# Substitutions in a minibinder against a DUF2240 family protein

The target is a DUF2240 family protein from Methanomassiliicoccales.

Target sequence: MTDEPMLCAAAFFRNKGKSVVTEKEFLMGISMDFRWMPYSDAKELLAALLAAKVVKRDGDLIRPAFDVAGADVPVAYRPPADLIRKAAPSRETDSMNFPQIIAFAEKHGMRKKDFISASNALQKRLGISPEAAGLIVLRDNGTDISEIAEKVYSGISRE

Starting binder: SRREAFLDVALDIAKQLPDLEQQLRFFTHAAQFARGRISPEELEDIVGDDEDLREGVEELKEILN

A model of the two together, with the target as the first chain:
């Protein structure tokens, strides 16, 4: 089965003639240079490609995580209109809502009632979303938040 | 779009703040500013006197102009 996100990434790097680009180059290339999709969709595509480990991020740099030369990319490739939708499961997993953060907190030994109470207090004090407040509560409780922090930031961006 | 570019820059600026509370407060309010819900002065208050971060706020204002 052809992996359409992998084919799209391979086409991008071959069209650019590069094996590495900055995140800015990737987003602008997809949206402005090749005009494959709007900038917002390009951001979602990049997030999906990272989540699927089709590409990898090293600081500001984006690299393919597969052999681009070995991909059978059509000469006049353009991604299908539903590419983002097909990759969308990572869109839902690329952000976390408050119930999901509660579940994470419970997994790490916090009682739901205590977590929600602390989150509500921070929301009021800082003027931030429940999800953002939950991240702070987890950090203050000594929980490693590195796994979920980007998902919380992504959720704020999409509001 | 300009709003999306704005938010990318705003996130980079927020991650330079030394404390998670400051980072989330800045980014949440930057998102509200991009949506026209708050003034740029409220962002400036959050970064305080940090010269590099205040330069970042000026860059954000330029993106939306």

All structures and binding effects here are computed estimates, and none has been tested experimentally.

## R35Q

Binder R35, in helix 2, rests against target E159 and hydrogen-bonds to its backbone. With glutamine there, predicted binding is sharply reduced. The mutant cannot be placed reliably on the target, perhaps because glutamine lacks arginine's reach and charge. The starting design remains the current lead.

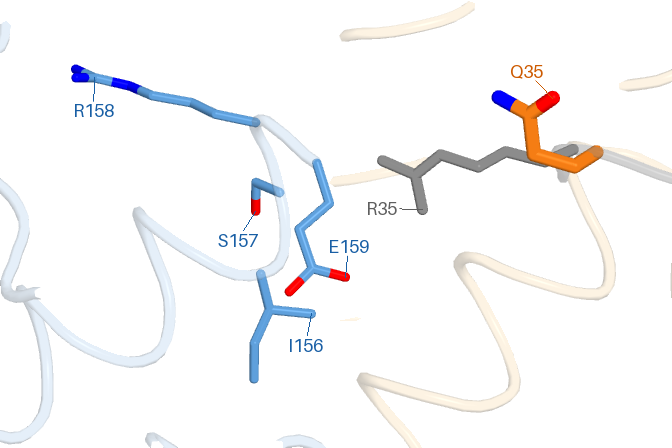
R35Q overlaid on the earlier pose near target I156, S157, R158 and E159, with the old side chain gray, the new one orange and target residues blue. In every panel, a dashed line is a polar contact in that particular model; a bond that most other predictions lack is treated as absent in the text.

## F27M

Methionine replaces binder F27, whose ring lies against target Y153 and I156. The predicted effect is strongly negative, and no dependable binding geometry emerges. A flexible chain probably cannot stand in for the broad, rigid ring.

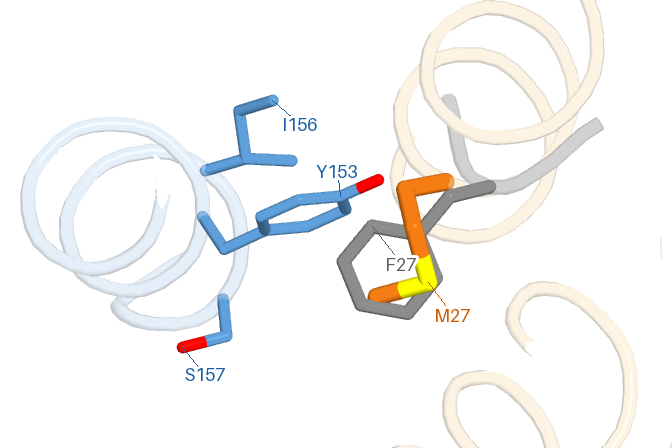
F27M beside target Y153, I156 and S157.

## T28F

Binder T28, also in helix 2, touches only target I128. Changing it to phenylalanine improves predicted binding, and this mutant becomes the current lead.

F28 keeps I128 and adds target S129 and I156, while binder R25 settles against target L126. Binder E21 also no longer sits near the like-charged target D140. The likely benefit is that the ring bridges a target loop and helix, burying more nonpolar surface than threonine can.

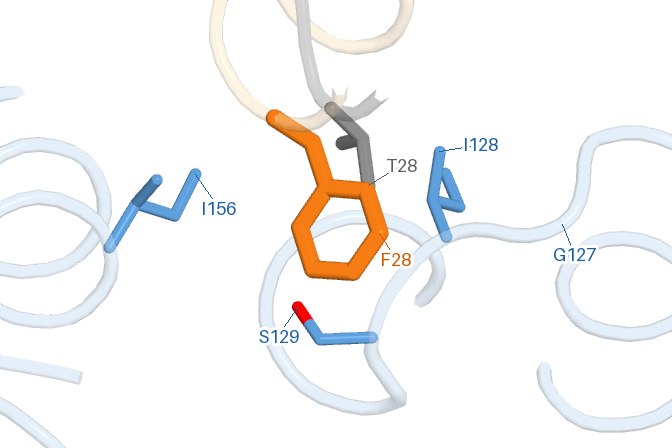
T28F with target G127, I128, S129 and I156.

## R35Y

In the current lead, binder R35 hydrogen-bonds to the backbone of target I156, S157 and E159. The tyrosine mutant is far inferior by the score, and its placement is uncertain. Like glutamine, tyrosine is neutral, and it presumably cannot reproduce arginine's spread of hydrogen-bond donors.

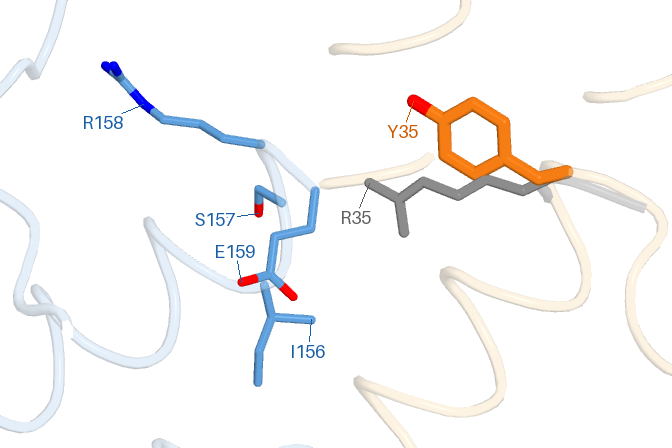
R35Y overlaid on the earlier pose near target I156, S157, R158 and E159.

## E21D

Aspartate shortens binder E21, a helix 2 residue lying against target L126 and I136, by one methylene. Predicted affinity is much lower, with no trustworthy model of the complex. Since the charge is retained, side-chain length seems to matter.

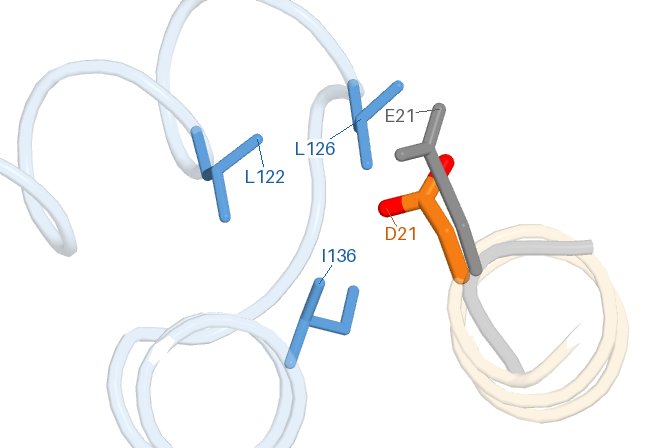
E21D overlaid on the earlier pose near target L122, L126 and I136.

## L7F

In helix 1, binder L7 contacts target S157. Substituting phenylalanine has a positive predicted effect, so L7F joins T28F in the current lead.

F7 still meets S157, and binder R3 gains a hydrogen bond to that residue's backbone. Elsewhere, binder K15 loses contact with target Y153, binder L20 with target L135, and binder D19 gives up a salt bridge to target R139. The larger ring may seat the helix a little differently, but these mixed changes do not clearly explain the gain.

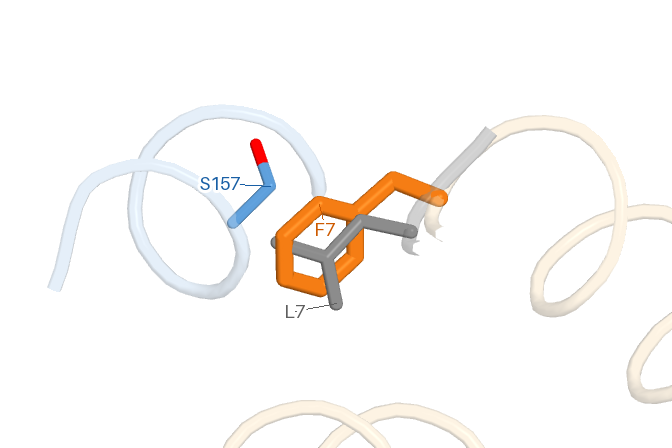
L7F next to target S157.

## E21T

Binder E21 now forms a salt bridge with target R125 and touches L126 and I136, with the target's acidic D140 nearby. Threonine in its place greatly reduces predicted binding. No reliable pose is found, plausibly because a short, neutral side chain offers neither the ion pair nor the reach.

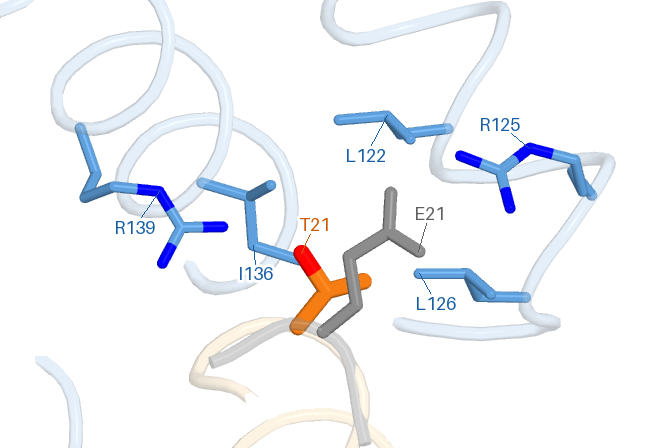
E21T overlaid on the earlier pose near target L122, R125, L126, I136 and R139.

## F28M

This substitution puts methionine at binder F28, which in the current lead covers the target loop at G127, I128 and S129. The predicted effect is strongly negative.

M28 touches target I128, S129 and I156, and binder R35 gains a hydrogen bond to the backbone of target E159. However, binder H29 loses both its packing and its hydrogen bond with target G127. The ring may help hold this stretch of helix against the loop.

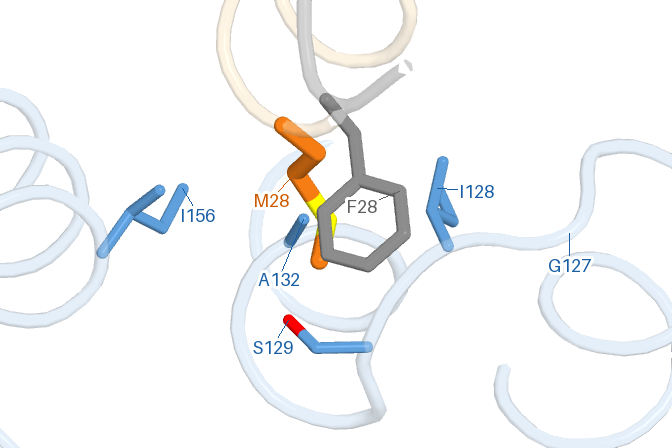
F28M among target G127, I128, S129, A132 and I156.

## F27L

Binder F27, now against target Y153, I156 and S157, becomes leucine. Predicted affinity is far lower.

L27 keeps Y153 and I156 but misses S157. Binder R3 loses its hydrogen bond to target S157 and binder H29 leaves target G127, although binder R35 gains a bond to the backbone of target E159. Together with F27M, this suggests that hydrophobicity is insufficient without the ring's size and shape.

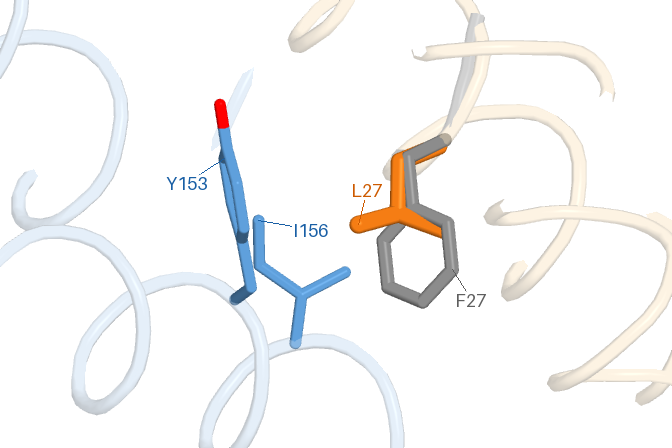
F27L near target Y153 and I156, with the old binder overlaid on the new pose.

## E21G

Glycine removes the binder E21 side chain that meets target R125, L126 and I136. This mutant is greatly inferior by the score and has no well-defined bound position. Besides giving up those contacts, glycine may loosen helix 2.

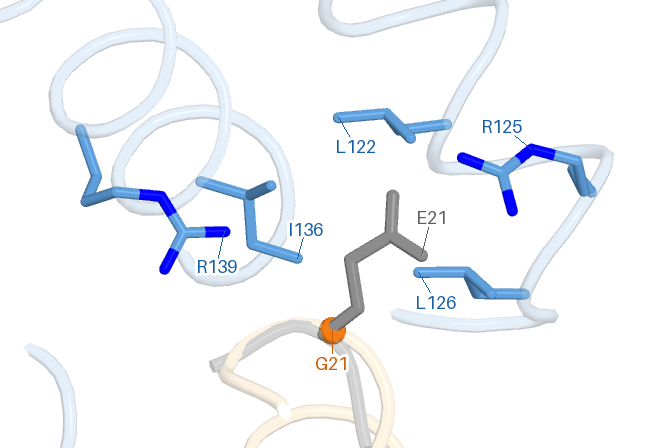
E21G overlaid on the earlier pose near target L122, R125, L126, I136 and R139.

## L20F

Binder L20, early in helix 2, leans on target I136 and R139. With phenylalanine, predicted binding is essentially unchanged, and the current lead keeps leucine.

F20 additionally reaches target L135 and I145, and binder A31 meets target I156. The site apparently has room for a ring, but the extra contacts bring no evident advantage.

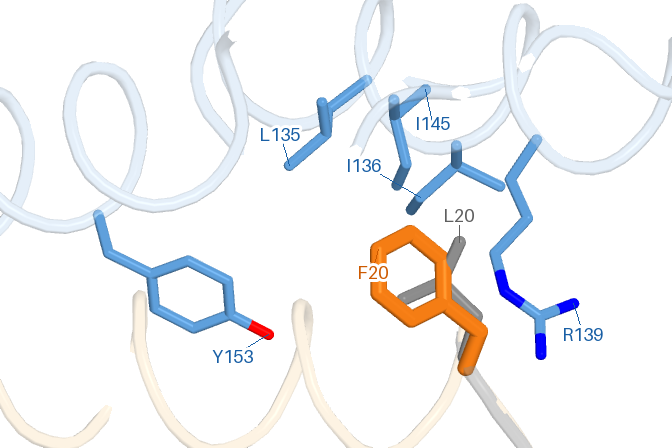
L20F near target L135, I136, R139, I145 and Y153, with the old binder overlaid on the new pose.

## R3K

Lysine replaces binder R3, which hydrogen-bonds from helix 1 to the backbone of target S157 and R158. The predicted effect is about neutral, and the substitution is not kept.

K3 makes no consistent contact with the target. Meanwhile, binder A5 and D8 touch target Y39, and D8 forms a salt bridge with target K43. Either these gains compensate, or the R3 bonds contribute little.

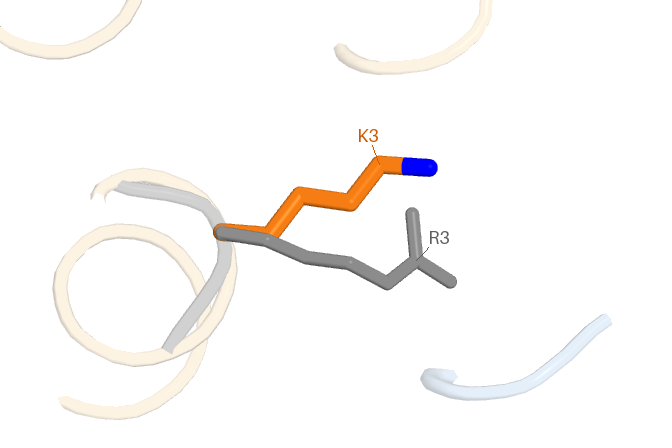
R3K with the old binder overlaid on the new pose and no target residue close enough to draw.

## E21R

Arginine reverses the charge of binder E21, which pairs with target R125 and lies near target D140. Predicted binding is severely reduced, and the complex cannot be modeled with confidence. Repulsion from R125 is a plausible cause. Given the aspartate, threonine and glycine results, the position seems to need both glutamate's charge and its length.

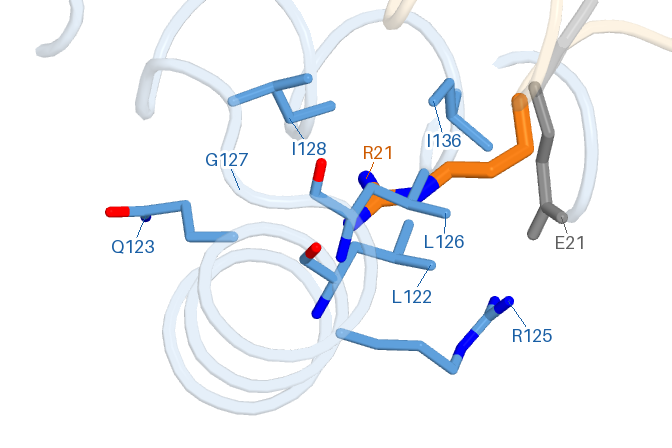
E21R overlaid on the earlier pose near target L122, Q123, R125, L126, G127, I128 and I136.

## F27D

Aspartate takes the place of the binder ring that contacts target Y153, I156 and S157. The predicted effect is heavily negative, with no convincing bound arrangement. The ring is lost, as with methionine and leucine, and putting a charge against this largely nonpolar patch probably adds a further cost.

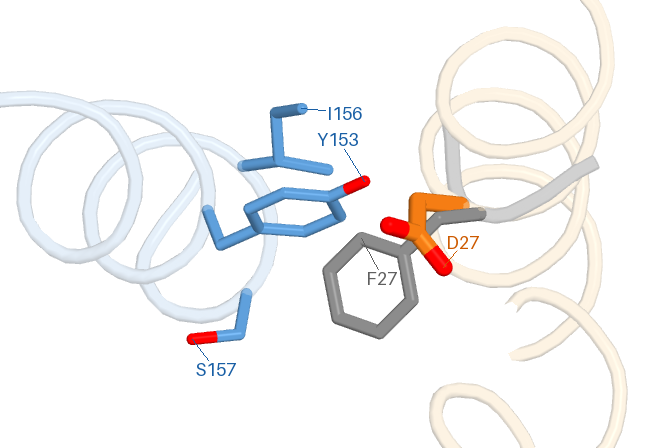
F27D overlaid on the earlier pose near target Y153, I156 and S157.

## L24F

Binder L24 projects from helix 2 among target A132, L135, I136 and Y153. When it becomes phenylalanine, predicted affinity is much lower.

F24 retains all those neighbors and adds target V152 and I156, so the contacts alone do not explain the drop. One possibility is that leucine already fills the space and the ring crowds it.

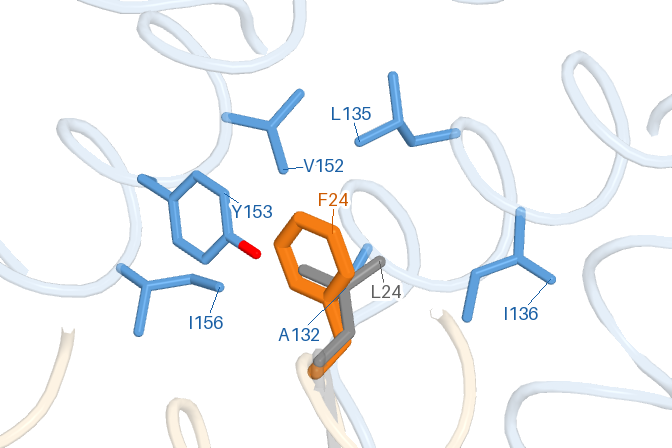
L24F among target A132, L135, I136, V152, Y153 and I156.

## L11Y

Tyrosine replaces binder L11, a helix 1 residue touching target Y153. The mutant is roughly level by the score, so the current lead stands. Y11 contacts only the same Y153, suggesting that added aromatic bulk offers little here.

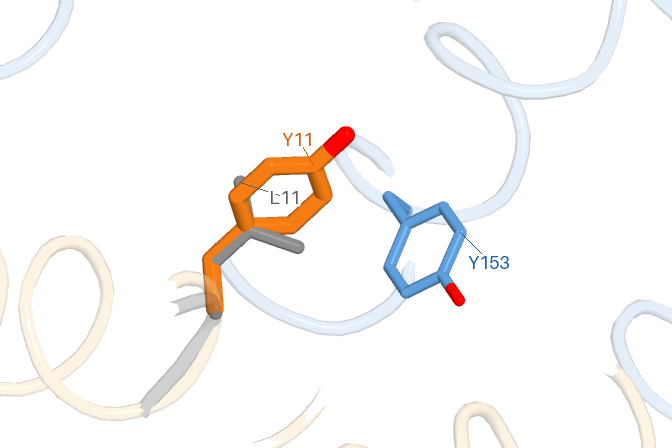
L11Y beside target Y153, with the old binder overlaid on the new pose.

## L11R

Binder L11, still resting on target Y153, is changed to arginine. Predicted affinity is higher, and L11R enters the current lead.

R11 preserves the Y153 contact and adds a salt bridge to target E150. Its long side chain probably does leucine's packing job, while the charged tip supplies an interaction that neither leucine nor tyrosine can.

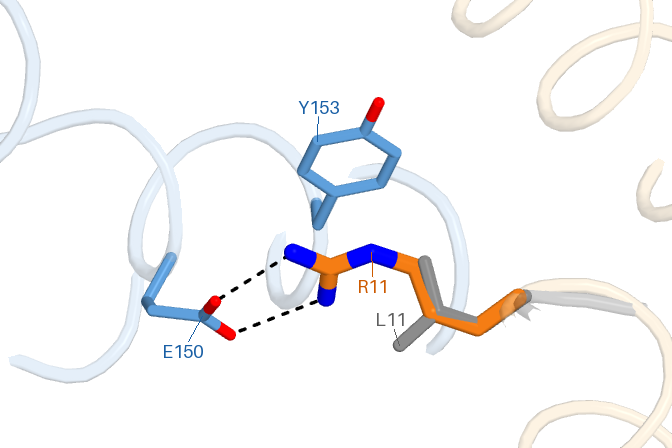
L11R with target E150 and Y153.

## The final design: L7F, L11R and T28F

The best design carries these three substitutions. It is far superior to the start by the score, and its interface is predicted with confidence.

Final binder: SRREAFFDVARDIAKQLPDLEQQLRFFFHAAQFARGRISPEELEDIVGDDEDLREGVEELKEILN

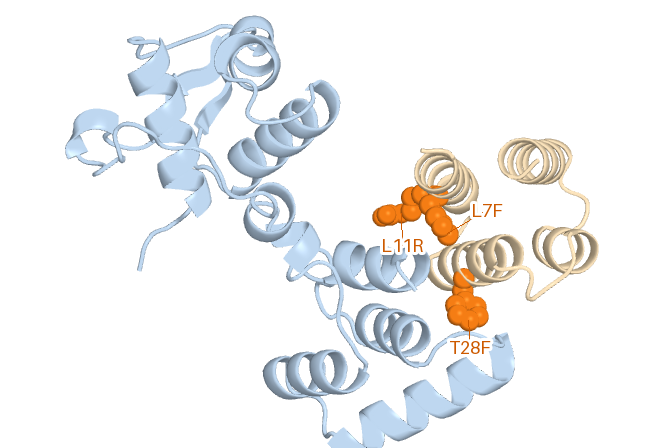
The final complex, with the target pale blue, the binder pale orange and the side chains from L7F, L11R and T28F as orange spheres.

## What this target wants from a binder

The predictions favor a closely fitted hydrophobic face on binder helix 2. That means leucine at 24 against target A132, L135, I136 and Y153, phenylalanine at 27 against target Y153, I156 and S157, and phenylalanine at 28 spanning target I128, S129 and I156. Beside them, binder R25 and H29 contact the target at L126 to I128.

Around this face, the models prefer long, charged side chains: binder E21 paired with target R125, binder R11 paired with target E150, and binder R35 bonding to the target's C-terminal backbone. Phenylalanine is favored over leucine at binder position 7, while positions 3 and 20 tolerate lysine and phenylalanine, respectively.

The predictions argue against replacing binder E21 or R35, removing the rings at 27 and 28, or enlarging L24 to phenylalanine. Extra contacts alone are a poor guide: T28F, L20F and L24F all add them, yet their predicted effects are positive, neutral and strongly negative.